Minibinder variants against polyketide cyclase

The target is polyketide cyclase: MTMAFREASLETAASPATVWRVWSDVNHWPEWNPDMNESRLDGPLKLGATGMINTKSGGKHDVVVTQYEEGRSFELESTALPGTKMAIRATIAPNGNGSRITQGFEPRGFLAPLVGPMMSGQILKTFNAVLNGLKRKVEAAP

The starting minibinder is: SEEDEKLEEALMELGKYSLETAEDVQRFTERVLEIILSFPEIMLDLARMVKEAVQTIKGFFGDDKRRVLERLIERIDELL

Predicted structure:
């Protein structure tokens, strides 16, 4: 089963390295992410690392890092619903002296075609708020 | 397999439905039930999984749409 990947993007004057330093620091996401109540990894951010997030929009979920490219991207996957996992991907691309930052989701699993469309609009609105929080945080950092 | 392919196509069609109004959600739920009934060899397993998913997500919908989803759950319970 496959669902179309959906994403939101934003431009920031902050360099990719500055964005990476903030975004990869999962334990401190609640400081800038308006949707995040609690977040932690059980070790360093790397492929296979486990942890948990507790969001206003989706509640508490265990997560695992399912993709990792240092300085560029990572992906957390959680079980959002029975028969469905939600992959949340963070991507940083250079854009002149600044960056284009992207947060996307991909529902996976047997019921992804049912669940994905039902949740897409609310999730993307949340992602726009998250990206604006990240932008404010990275642009305030010296 | 051909049956797995048919199921995948049917589920992918659900992504084309509008969910803006309670009437939209009604059409969506009627299609979901039709899909469940179209695959008798896995119908009970599929019904259980769909019921659990709908039970979880119905709380994100307003009253009118949520009541439509609750009716889907009742219809699924009749199969189980």

All structures and binding outcomes here come from computed predictions, and none is measured.

The first variant combines p.Gly15Ser, p.Val32Phe and p.Ala53Ser, in binder helices 1, 2 and 3, and is a poorer predicted binder than the starting design, which remains the parent sequence. The original residues only graze the target: Gly15 at its Pro113 and Pro117, Val32 at its Leu114, and Ala53 at its Leu81, Pro82, Leu111, Leu114 and Val115. The variant cannot be placed reliably on the target, and no single substitution can be blamed.

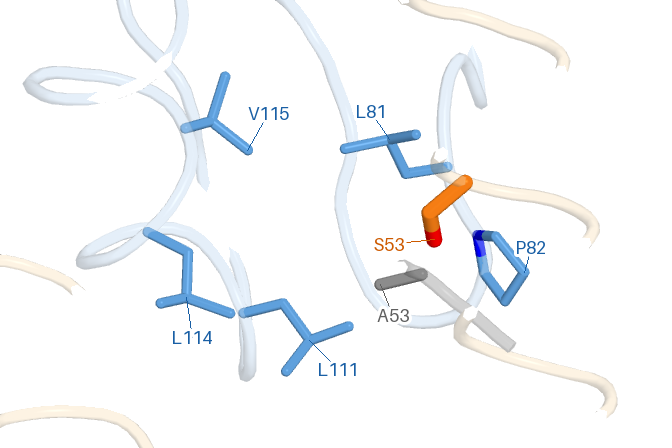
The p.Ala53Ser site, with the old side chain gray, the new one orange, and target Leu81, Pro82, Leu111, Leu114 and Val115 blue. Here and below, any dashes link polar atoms that lie close in one sampled model; the text goes by what most predictions agree on, which may be fewer bonds.

With p.Phe60Leu in helix 3, the modelled interface improves, and this variant becomes the parent sequence. Both side chains rest against target Met119 and Gln122. The smaller leucine may fit more easily here, but the unchanged contacts do not explain the gain.

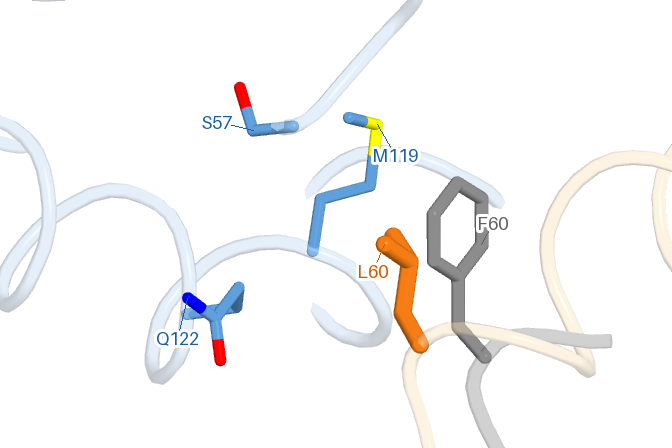
Binder p.Phe60Leu beside target Ser57, Met119 and Gln122.

The helix 3 substitution p.Ala53Pro gives a far poorer predicted binder and is dropped. Alanine lightly brushes target Pro82, Leu111, Leu114 and Val115, whereas the proline variant has no dependable binding orientation. Proline lacks the backbone amide hydrogen that helical hydrogen bonding requires, so it probably distorts a helix that supplies much of the interface.

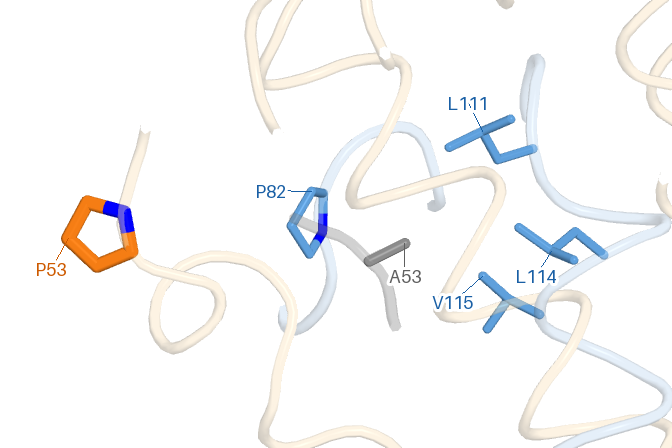
Binder p.Ala53Pro, overlaid on the parent's pose, with target Pro82, Leu111, Leu114 and Val115.

At the same position, p.Ala53Val yields a better predicted binder and joins the parent sequence. Valine sits firmly against target Pro82 and Leu114, which alanine hardly reaches, suggesting that it fills a hydrophobic gap. Elsewhere, binder Phe28 gains contact with target Pro117 and binder Val54 with target Met118, while binder Ile57 leaves target Leu81.

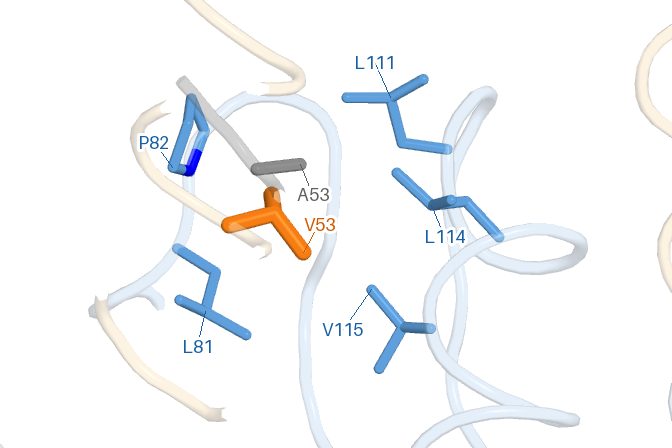
Binder p.Ala53Val among target Leu81, Pro82, Leu111, Leu114 and Val115.

In helix 2, p.Val32Trp leaves the modelled interface about as good as before and is not kept. Valine just reaches target Leu114, while tryptophan spreads over target Leu111, Pro113 and Leu114, and binder Val53 picks up target Leu81. However, binder Leu11 and Leu14 lose target Leu111 and Leu114, respectively. The large ring seems to take over surface that its neighbours already cover.

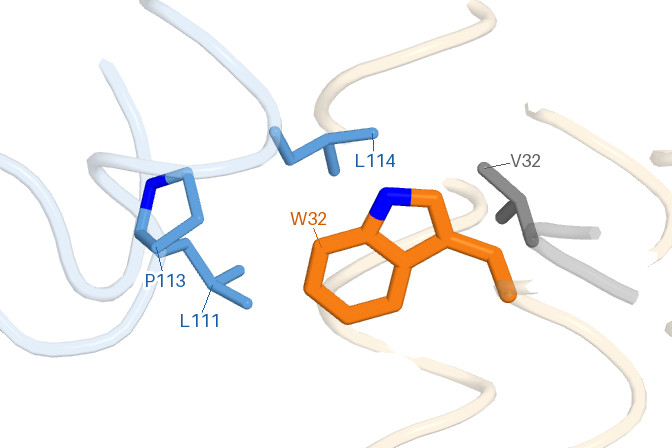
Binder p.Val32Trp with target Leu111, Pro113 and Leu114.

When helix 3 carries p.Met49Phe, the modelled interface deteriorates sharply, so methionine stays. Phenylalanine retains methionine's contacts with target Pro82 and Phe110 and adds target Leu111, but binder Phe28 loses target Pro117. A rigid ring may shift the binder where a flexible chain can adapt. Reaching more of the target does not guarantee a better fit.

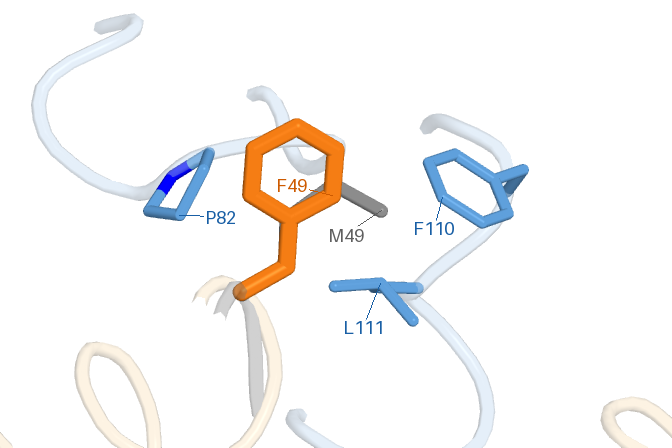
Binder p.Met49Phe near target Pro82, Phe110 and Leu111.

Together, p.Leu11Asn in helix 1, p.Tyr17Arg in the following loop and p.Phe28Asn in helix 2 make a far poorer predicted binder, and all are discarded. In the parent sequence, binder Leu11 lies against target Phe110, Leu111 and Pro113, binder Tyr17 skims target Pro117, and binder Phe28 covers target Leu114, Pro117 and Met118. The variant's placement is too uncertain to assign contacts. Polar side chains probably suit this greasy surface badly, although their separate effects are unknown.

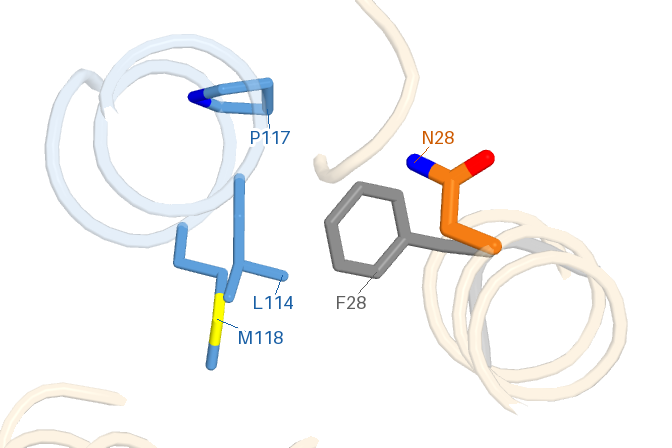
Binder p.Phe28Asn, superimposed on the parent's pose, with target Leu114, Pro117 and Met118.

The variant with p.Met49Tyr in helix 3 is a poorer predicted binder and is set aside. Of methionine's partners, tyrosine keeps target Pro82 but gives up target Phe110, and binder Phe28 again loses target Pro117. Both aromatic replacements thus disturb the same contact on another helix, which supports the idea that this site prefers a slim, flexible side chain.

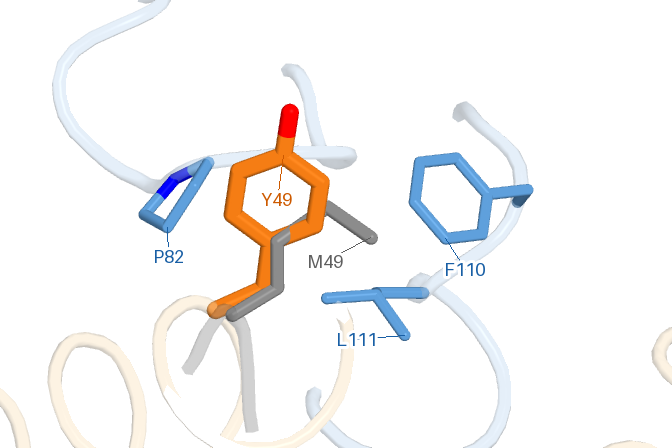
Binder p.Met49Tyr alongside target Pro82, Phe110 and Leu111.

Introducing p.Gly15Phe into helix 1 improves the modelled interface, and the substitution is carried forward. Glycine, with no side chain, makes only glancing contact with target Pro113 and Pro117. Phenylalanine engages both and extends to target Met3 and Ala112. Aromatic rings often stack well against proline, and the added burial plausibly outweighs the loss of contact between binder Leu14 and target Leu114.

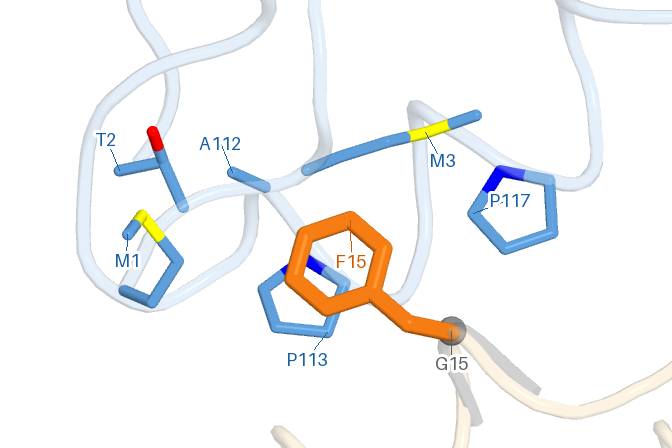
Binder p.Gly15Phe with target residues including Met3, Ala112, Pro113 and Pro117.

With p.Leu37Arg in helix 2 and p.Met49Glu and p.Leu60Phe in helix 3, the modelled interface deteriorates, and the parent sequence stands. Binder position 37 has no lasting contact with the target as either residue. Binder Met49 leans on target Pro82, whereas glutamate merely brushes target Pro82, Phe110 and Leu111. At position 60, phenylalanine keeps target Met119 and Gln122 but loses target Ser57. A charge beside nonpolar residues is a plausible cost, though this variant does not isolate it.

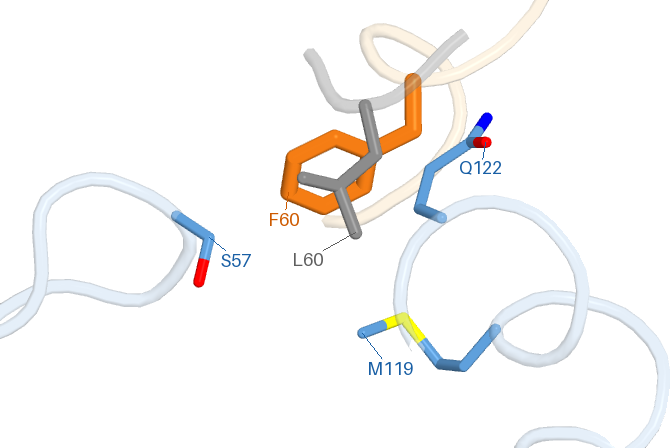
Binder p.Leu60Phe near target Ser57, Met119 and Gln122.

On its own, p.Leu60Phe gives a comparable predicted binder, so leucine remains. Both residues contact target Ser57, Met119 and Gln122. This points to p.Leu37Arg, p.Met49Glu or both as the likely source of the preceding decline. It also suggests that leucine's earlier advantage depends on the surrounding sequence, which now includes binder Phe15 and Val53.

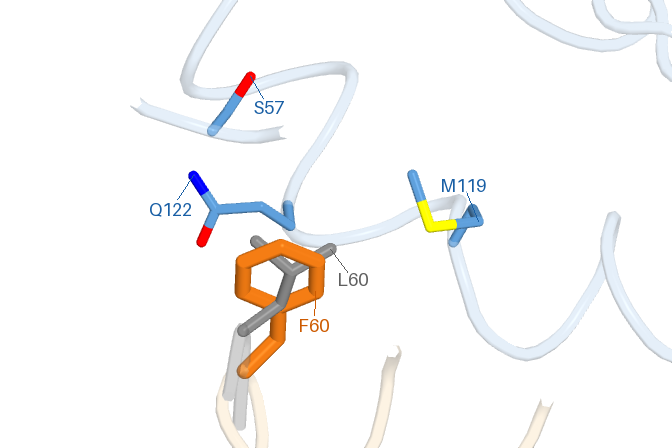
The single substitution p.Leu60Phe with target Ser57, Met119 and Gln122.

Shortening a helix 1 side chain through p.Leu11Val produces a poorer predicted binder, which is not retained. Leucine and valine both meet target Phe110 and Pro113, so the contacts offer no explanation. Valine's shorter reach and lower preference for helices are possible causes.

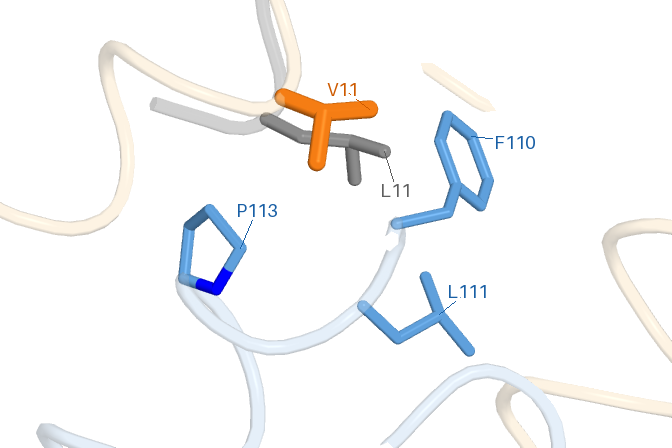
Binder p.Leu11Val beside target Phe110, Leu111 and Pro113.

After p.Glu52His in helix 3, the modelled interface holds roughly steady, and the parent sequence keeps glutamate. Either side chain rests on target Pro82. That residue offers no charged partner, which may be why removing the negative charge matters little.

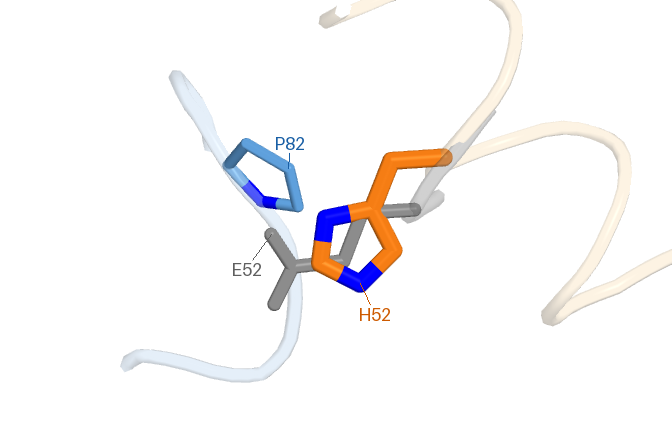
Binder p.Glu52His next to target Pro82.

The loop substitution p.Ser18Thr makes no appreciable difference to predicted binding and is left out. Neither serine nor threonine consistently touches the target. Binder Phe15 loses contact with target Pro117, apparently at little cost.

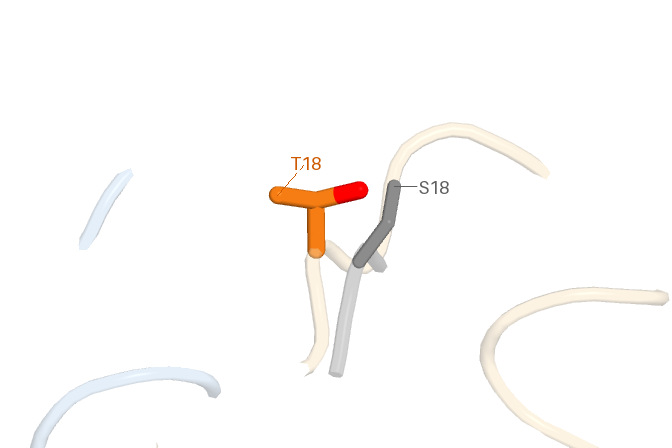
Binder p.Ser18Thr, with no target residue close enough to be drawn.

One position along the loop, p.Leu19Gly causes the modelled interface to deteriorate greatly, and leucine is retained. Its side chain lies across target Pro117 and Met118, while glycine offers only a hydrogen bond between its backbone and that of target Pro117. Binder Phe15 gains target Pro107, but binder Val54 and Ile57 lose target Met118 and Met119, respectively. The new contacts seem unable to make up for lost hydrophobic burial, and glycine may also loosen the loop.

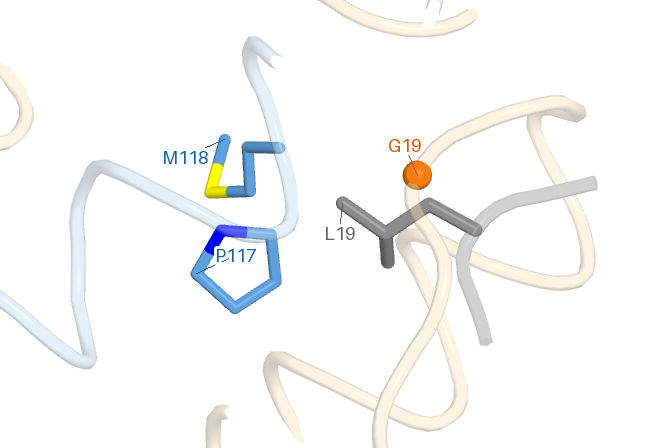
Binder p.Leu19Gly with target Pro117 and Met118.

Combining p.Val25Phe in helix 2 with p.Thr56Val and p.Leu60Phe in helix 3 gives a better predicted binder, which becomes the parent sequence. Binder Val25 has no persistent contact, whereas Phe25 reaches target Met118. Binder Val56 meets target Leu81 as threonine does, but with a methyl group replacing the hydroxyl. Binder Phe60 keeps target Met119, loses target Ser57 and exchanges packing against target Gln122 for a backbone hydrogen bond to it.

Around these sites, binder Phe15 gains target Pro107, binder Ile57 gains target Val115, and binder Phe61 moves from target Met118 to Gln122. Binder Val53 and Val54 release target Pro82 and Met118, respectively. Because p.Leu60Phe alone is about neutral, the added hydrophobic surface at positions 25 and 56 is a reasonable explanation, but neither substitution can be credited individually.

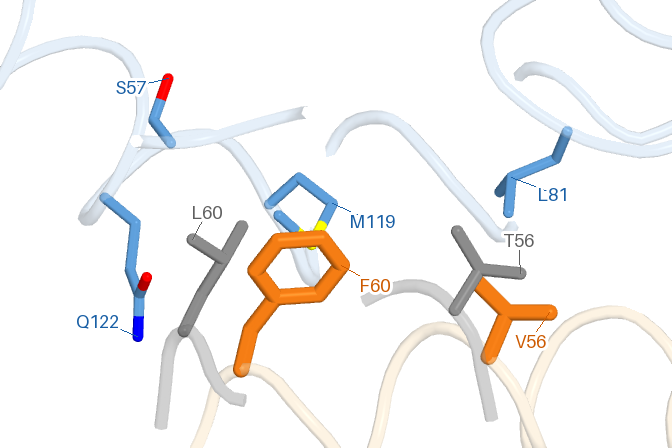
Binder p.Leu60Phe and p.Thr56Val with target Ser57, Leu81, Met119 and Gln122.

This variant is the best overall and a far better predicted binder than the start, with a confidently modelled interface. It carries p.Gly15Phe, p.Val25Phe, p.Ala53Val and p.Thr56Val, while position 60 is back to its starting phenylalanine.

Its sequence is: SEEDEKLEEALMELFKYSLETAEDFQRFTERVLEIILSFPEIMLDLARMVKEVVQVIKGFFGDDKRRVLERLIERIDELL

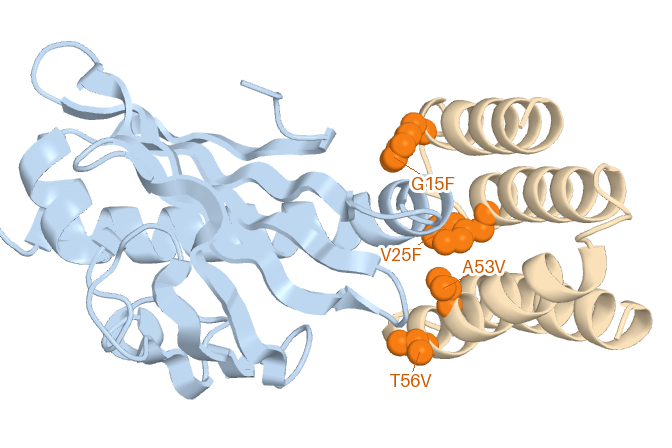
The whole final complex, with the target pale blue, the binder pale orange and the side chains that differ from the start as orange spheres.

The predictions favor broad hydrophobic coverage of the target's loop and helical residues from Phe110 to Gln122, together with its Leu81 and Pro82. On the binder, this means leucine at 11 against target Phe110 and Pro113, phenylalanine at 15 over target Pro113 and Pro117, and leucine at 19 against target Pro117 and Met118. Binder Phe28 and Ile57 cover the area around target Met118, joined by Phe25 in the best combination. Along helix 3, the favored residues are flexible methionine at 49 and compact valine at 53, with valine at 56 supported only in combination. There is more latitude at binder positions 18, 32 and 52, and position 60 accepts leucine or phenylalanine depending on context.

The predictions disfavor proline at binder position 53, aromatic rings at 49, and trimming the leucines at 11 and 19. Polar or charged replacements on the hydrophobic face also appear unfavorable, although that evidence comes from combined substitutions. Extra bulk seems most useful where it covers free target surface or fills a gap.